# Fitting a minibinder to a VapC9 PIN-like domain

A phenylalanine on one of the target's helices sits where two helices of the binder come together, touched by side chains from both. It belongs to an aromatic patch, bordered by charged residues, on the VapC9 PIN-like domain-containing protein from Parvarchaeum. The binder is a helical miniprotein of 72 residues. Every structure and binding effect described here is computed, not measured.

Target sequence: MNEVVIDTNIMVYCFDNKLDLKVLLDNSLQENFSLVTIKKCMDELIQIKRQDVHKFFLFYGIKIIDFNVYKNTDSSLLEYCKGKKCFLFTEDKDLRNNAIRLGIKTLSLNGRSVKITG

Starting binder: NNIEKKIEEAKEKLLKEVKPNITPDDTEKQVDVMASVLTQRVFHKVGVSLDEKKIFKKLKKKIKKRIYELMQ

Predicted complex (target, then binder):
Amino acid sequence: MNEVVIDTNIMVYCFDNKLDLKVLLDNSLQENFSLVTIKKCMDELIQIKRQDVHKFFLFYGIKIIDFNVYKNTDSSLLEYCKGKKCFLFTEDKDLRNNAIRLGIKTLSLNGRSVKITG
Amino acid sequence: NNIEKKIEEAKEKLLKEVKPNITPDDTEKQVDVMASVLTQRVFHKVGVSLDEKKIFKKLKKKIKKRIYELMQ
């Protein structure tokens, strides 16, 4: 089963635009998936003072992986996804490029849909 | 009519599932986002197009009211 790994900014975007992340992905992906993020992304929501987004995603029921191998969140996301059957969902261009270079499939927003890159 | 019954059934099932995660200190913005997301989920489950804006607005209002009741 594919994991869809979401970064901090995707959580903020979906909250601010009132989008159902599961529906958005289900409309775009032809296979079963599970939604995950890493604890560092949840911690970043608090650090940027988005406790509202943090609380919402606890309500929403996303799986939070305690994966803490690097100080840098992007590096931890890349290491988590590396060698796994997953998608990294991000709008960060540098993170996406690094993921593609590592053979990690990425997802990006396309209006009310999601497109696969890499 | 059959579609309205399906919407009502999906709504009640979904509200039951999320009830434990609704808290009395949820803000108006939190409730609005919750209602929007849950409406999208109901539409997806039943097969109603998001282009049905009138139905969306009506269902979201109902869901928002139910969330406020559950916060009590």

That phenylalanine is the target's Phe59. The binder's second helix lies across it and the target's Phe15, Phe56 and Tyr60, while the preceding binder loop faces target Lys55. Each round makes one or more swaps in the parent sequence, the best design so far, and is compared with it.

## Round 1: Gln40

With asparagine in place of the binder's Gln40, predicted affinity decreases sharply, and no reliable pose emerges. In the parent, this second-helix glutamine hydrogen-bonds to the backbone of target Lys18 and Asp20 and rests against Leu19 and Asp20. Asparagine has the same amide on a side chain one carbon shorter, so it probably cannot reach that loop's backbone.

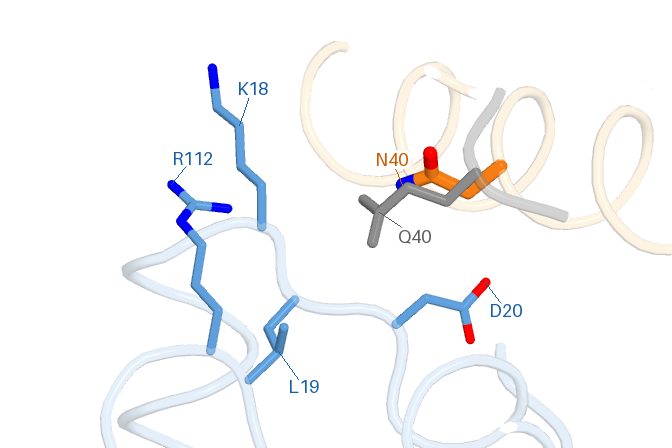
Asparagine in place of Gln40 near target Lys18, Leu19 and Asp20, with the old side chain gray, the new one orange and target residues blue. Each close-up shows one of several predicted models, with close polar atoms joined by dashes; the text goes by what most predictions agree on, which may be fewer bonds.

## Round 2: Asp25, Lys29 and His44

Glutamine in place of Asp25, leucine in place of Lys29 and phenylalanine in place of His44 make the binder rank far lower. In the parent, Asp25 pairs with target Lys55 and Lys29 leans on Phe15. His44 touches target Val23 and hydrogen-bonds to target Asp26 and Asn27, which a phenylalanine side chain cannot do. The variant's placement is uncertain, and no single swap can be blamed.

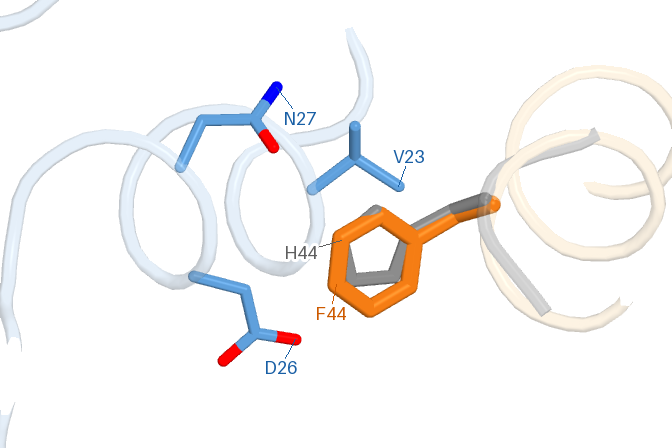
Phenylalanine in place of His44, beside target Val23, Asp26 and Asn27.

## Round 3: Gln40 and Arg41

The binder takes asparagine in place of Gln40 and glutamine in place of Arg41, and predicted affinity is much lower, with no dependable pose. The parent's Arg41 forms a salt bridge with target Asp20 and lies against Lys22. Neutral glutamine cannot supply that charge, but the asparagine alone is already very costly, so this round says little about position 41.

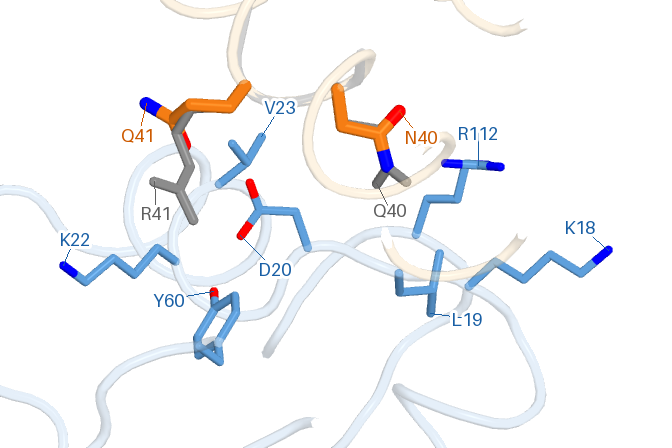
Asparagine in place of Gln40 and glutamine in place of Arg41, overlaid on the earlier pose near target Lys18, Leu19, Asp20 and Lys22.

## Round 4: Ser36 and Arg41

Glycine in place of Ser36, with phenylalanine in place of Arg41, ranks far lower and leaves the binding geometry unresolved. The parent's serine touches target Lys18. Glycine may loosen the second helix, while phenylalanine offers no charge to target Asp20. Either could contribute.

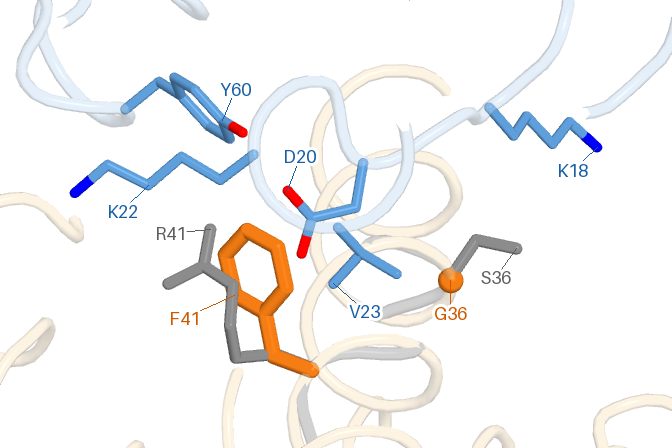
Glycine in place of Ser36 and phenylalanine in place of Arg41, overlaid on the earlier pose near target Lys18, Asp20 and Lys22.

## Round 5: Val18 and Val33

Given glycine in place of Val18 and proline in place of Val33, the binder's predicted affinity decreases steeply, and no credible pose remains. The parent's Val18, on the first helix, covers target Phe59, and Val33 nestles among target Phe15, Lys18 and Phe56. Glycine removes a hydrophobic side chain and proline interrupts helical hydrogen bonding, so both packing and fold may suffer.

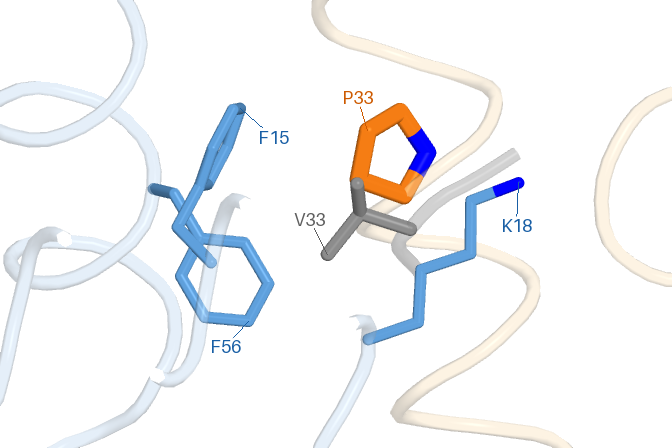
Proline in place of Val33, beside target Phe15, Lys18 and Phe56.

## Round 6: Ile22, Arg41 and Leu50

This round tries phenylalanine in place of Ile22, lysine in place of Arg41 and isoleucine in place of Leu50, and the variant ranks lower. Lysine keeps the salt bridge to target Asp20 but no longer lies against Lys22. In the binder's loops, position 22 loses its faint touch on target Phe59, and position 50 still grazes Arg112. Binder Val18 also leaves target Phe59, and Val37 leaves Tyr60. Thinner aromatic coverage may explain the decline, though its source is not isolated.

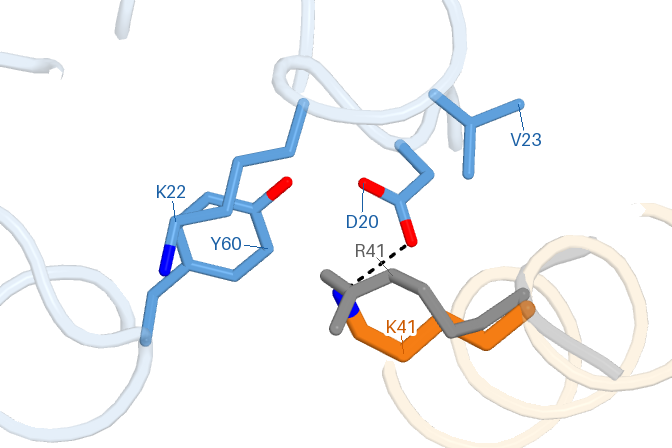
Lysine in place of Arg41, near target Asp20, Lys22, Val23 and Tyr60.

## Round 7: Val18, Gln30 and Asp32

Predicted affinity is far lower with alanine in place of Val18, glutamate in place of Gln30 and histidine in place of Asp32. Alanine still meets target Phe59, but histidine loses Asp32's salt bridge to target Lys18. Gln30 packs against target Phe15 and Asp52 and bonds to the latter's backbone, whereas glutamate only skims Gln51, Asp52 and Lys55, possibly repelled by the aspartate.

The binder also shifts. Its Asn21 gains contacts with target Lys55 and Leu58, and Lys29 moves from Phe15 to Asp52, while binder Thr23 and Asp25 let go of Lys55.

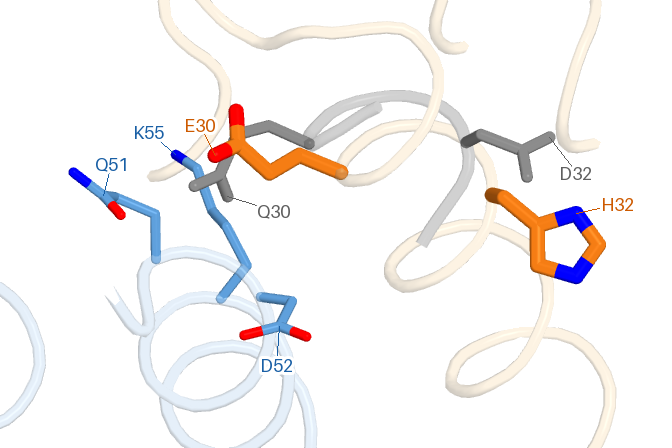
Glutamate in place of Gln30 and histidine in place of Asp32, with the old binder overlaid on the new pose near target Gln51, Asp52 and Lys55.

## Round 8: Lys29 and Val37

Arginine in place of Lys29 and leucine in place of Val37 leave the binder ranking much lower, without a trustworthy pose. Both swaps preserve chemistry but add bulk. The parent's Lys29 rests on target Phe15, and Val37 fits against Asp20, Phe56 and Tyr60. Crowding is plausible at either spot.

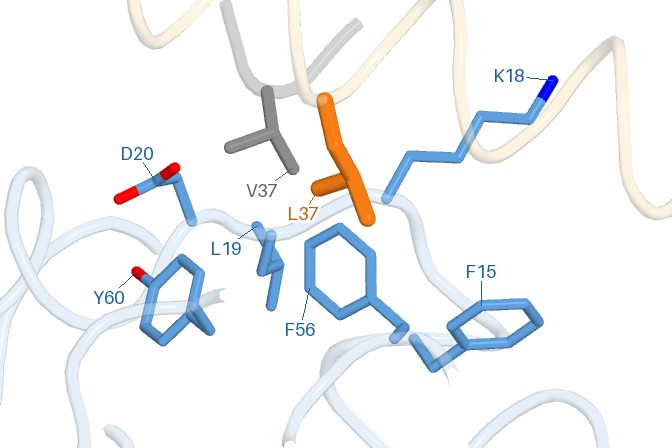
Leucine in place of Val37, near target Asp20, Phe56 and Tyr60.

## Round 9: Lys16

With glutamate in place of the binder's Lys16, predicted affinity increases, and this variant becomes the parent sequence. Neither residue at this first-helix position makes lasting contact with the target. Elsewhere, binder Asp25 loses its salt bridge to target Lys55, and Gln30 loses its Phe15 contact and its bond to the Asp52 backbone. The contacts do not explain the gain, although reversing a charge on this lysine-rich binder might help indirectly.

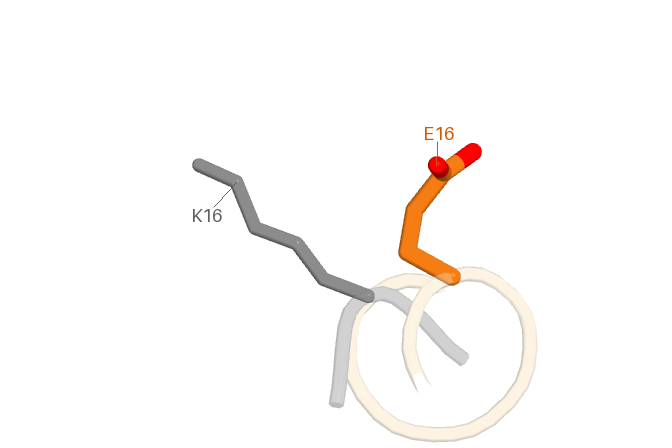
Glutamate in place of Lys16, with no target residue close enough to draw.

## Round 10: Ala10, Phe43 and Lys64

Glutamate in place of Ala10, methionine in place of Phe43 and isoleucine in place of Lys64 rank higher together, and all three pass into the parent sequence. They sit one on each binder helix, and none steadily touches the target before or after.

Binder Asp25 regains target Lys55, Gln30 bonds to the Asp52 backbone again, and Val33 gains packing against Lys18. Meanwhile, binder Lys29 loses a salt bridge to target Asp16, Gln30 stops packing on Asp52, and Ser36 loses a bond to the Lys18 backbone. This mixed exchange offers no clear explanation.

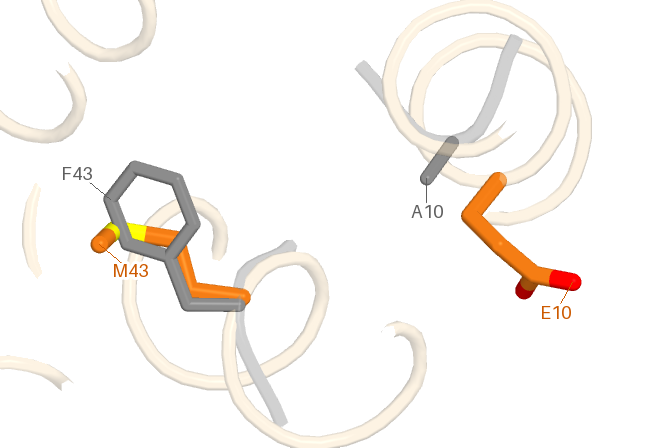
Glutamate in place of Ala10 and methionine in place of Phe43, with no target residue near enough to show.

## Round 11: Ser36

Alanine in place of the binder's Ser36 leaves predicted affinity essentially unchanged, so the parent keeps serine. Both small side chains sit against target Lys18, suggesting that the hydroxyl adds little here.

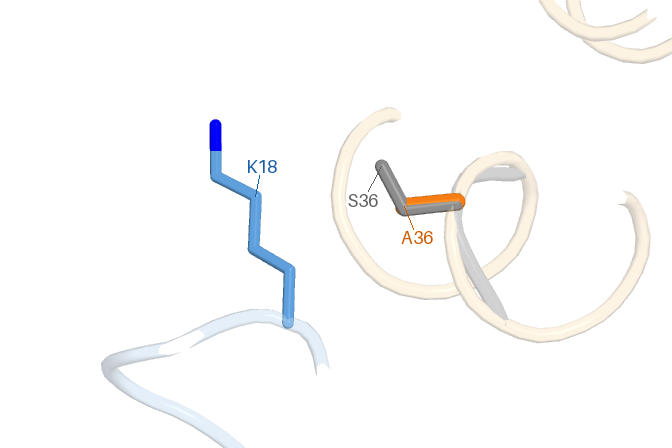
Alanine in place of Ser36, beside target Lys18.

## Round 12: Arg41

When the binder carries histidine in place of Arg41, predicted affinity decreases. Arginine bridges to target Asp20 and lies against Lys22, despite sharing that lysine's charge. Histidine, shorter and mostly neutral, only brushes target Asp20 and Val23. This lone swap suggests that arginine's reach and charge outweigh any repulsion.

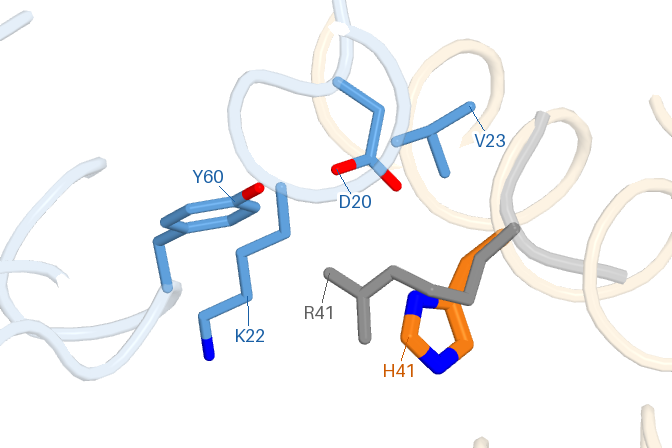
Histidine in place of Arg41, near target Asp20, Lys22 and Val23.

## Round 13: Asp32

Phenylalanine in place of the binder's Asp32 ranks far lower, and the complex has no convincing arrangement. The parent's aspartate, on the second helix, forms a salt bridge with target Lys18. A bulky, uncharged ring cannot replace it. Histidine also loses this pairing in round 7, consistent with a preference for negative charge.

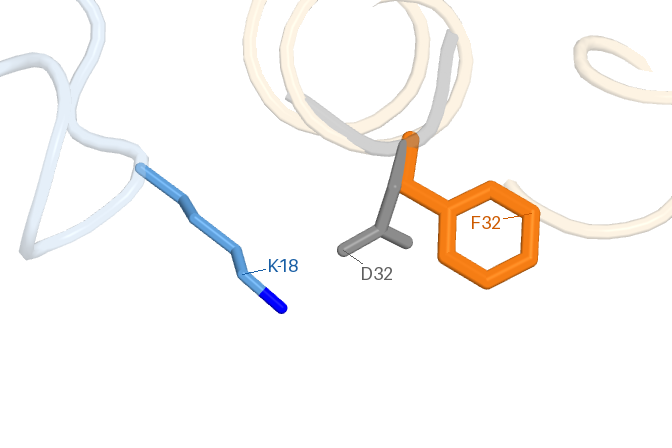
Phenylalanine in place of Asp32, overlaid on the earlier pose beside target Lys18.

## Round 14: Val18, Thr23 and Gln40

With isoleucine in place of Val18, tyrosine in place of Thr23 and methionine in place of Gln40, predicted affinity is much lower and the binder cannot be reliably placed. Larger side chains now replace the valine on target Phe59 and the threonine bonded to Lys55. Methionine has roughly glutamine's length but no amide for the backbone of target Lys18 and Asp20. That is a plausible cause, though the swaps cannot be separated.

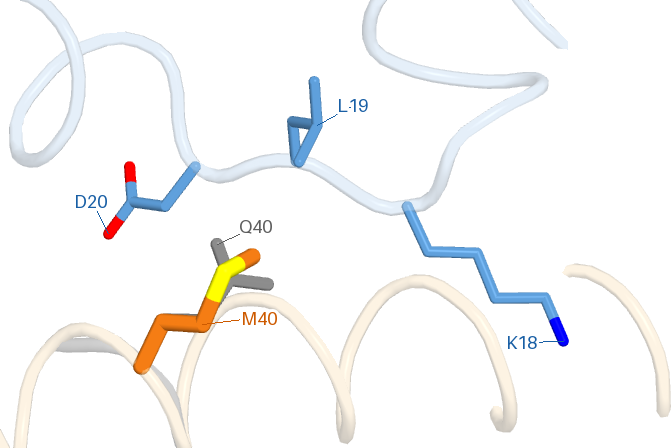
Methionine in place of Gln40, overlaid on the earlier pose near target Lys18, Leu19 and Asp20.

## Round 15: Asp26, Gln30 and His44

The binder receives alanine in place of Asp26, serine in place of Gln30 and asparagine in place of His44, and it ranks far lower. Asparagine preserves histidine's contact with target Val23 and hydrogen bond to target Asp26. Alanine, however, gives up the salt bridge to target Lys55, and serine loses the bond to the Asp52 backbone, only grazing that residue and Phe15. These losses seem the likelier causes.

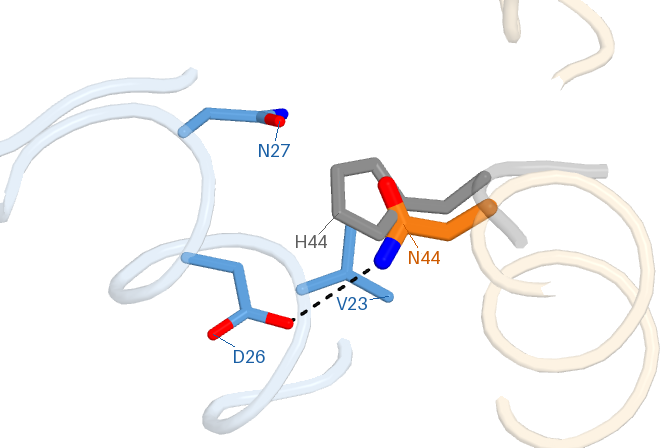
Asparagine in place of His44, near target Val23, Asp26 and Asn27.

## Round 16: Asn21 and Thr23

Predicted affinity increases with arginine in place of Asn21 and aspartate in place of Thr23, and both join the parent sequence. At the end of the first helix, arginine keeps asparagine's packing on target Phe59 and adds a hydrogen bond to its backbone. In the loop, aspartate lies against target Lys55 and replaces threonine's hydrogen bond with a salt bridge. Binder Asp25 releases that lysine, while Arg41 gains a hydrogen bond to target Tyr60. Both swaps suit their partners, so either or both may be responsible.

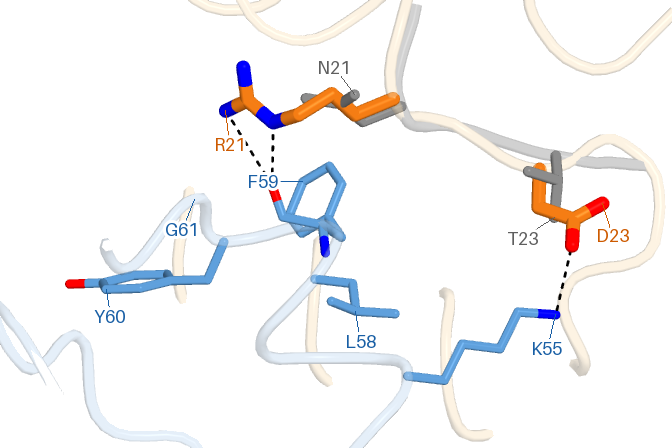
Arginine in place of Asn21 and aspartate in place of Thr23, near target Lys55, Leu58, Phe59 and Tyr60.

## Round 17: Gln30, Leu38 and Gln40

Alanine in place of Gln30, phenylalanine in place of Leu38 and histidine in place of Gln40 rank much lower, with no well-defined pose. Alanine lacks the amide that bonds to the backbone of target Asp52. Phenylalanine may crowd target Phe59, where leucine packs, and histidine may miss Gln40's backbone partners, Lys18 and Asp20. Their separate effects are unknown.

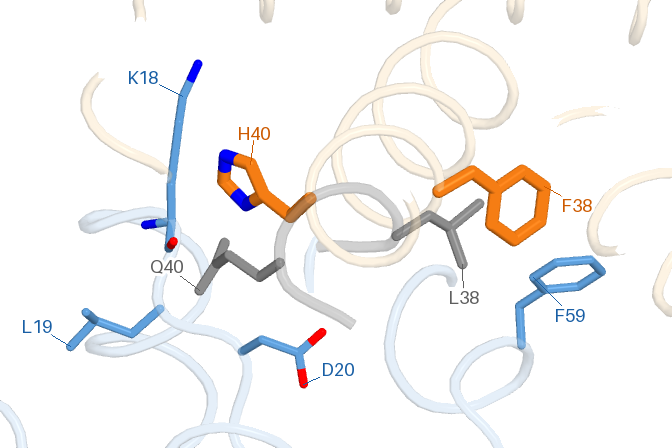
Phenylalanine in place of Leu38 and histidine in place of Gln40, near target Lys18, Leu19, Asp20 and Phe59.

## The resulting design

The best design comes from round 16 and carries Glu10, Glu16, Arg21, Asp23, Met43 and Ile64. It ranks far higher than the starting binder, and its interface is predicted with confidence.

Final binder: NNIEKKIEEEKEKLLEEVKPRIDPDDTEKQVDVMASVLTQRVMHKVGVSLDEKKIFKKLKKKIIKRIYELMQ

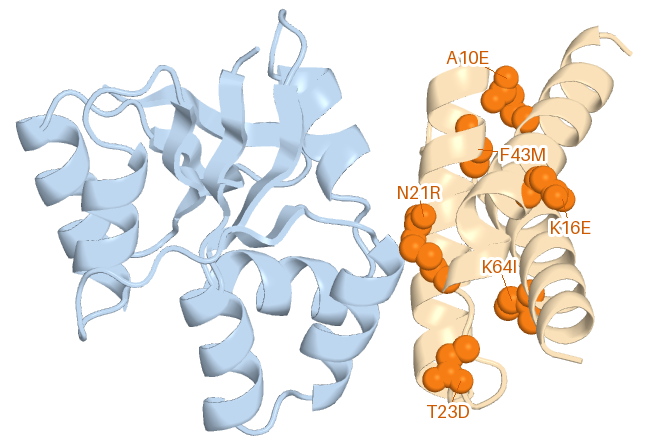
The whole final complex, with the target pale blue, the binder pale orange and side chains that differ from the start as orange spheres.

## What this target wants

The predictions favor aliphatic side chains over the target's aromatic patch of Phe15, Phe56, Phe59 and Tyr60, supplied by binder Val18, Val33, Met34, Val37 and Leu38. Variants that resize these residues rank lower, though always with other swaps present.

Single swaps give the clearest advice on the polar contacts. The predictions favor glutamine at binder position 40 for the target's loop backbone, aspartate at 32 for target Lys18, and arginine at 41 for target Asp20. Small serine or alanine serves equally at 36.

Combined swaps suggest acidic residues at binder positions 23 and 26 for target Lys55, arginine at 21 for Phe59, glutamine at 30 for the Asp52 backbone, and a hydrogen-bonding side chain at 44 for target Asp26. Positions outside the interface, such as binder 16, can also raise predicted affinity.

The predictions argue against shortening Gln40, removing the charges at 32 and 41 and, less directly, putting glycine or proline into the helices that face the target.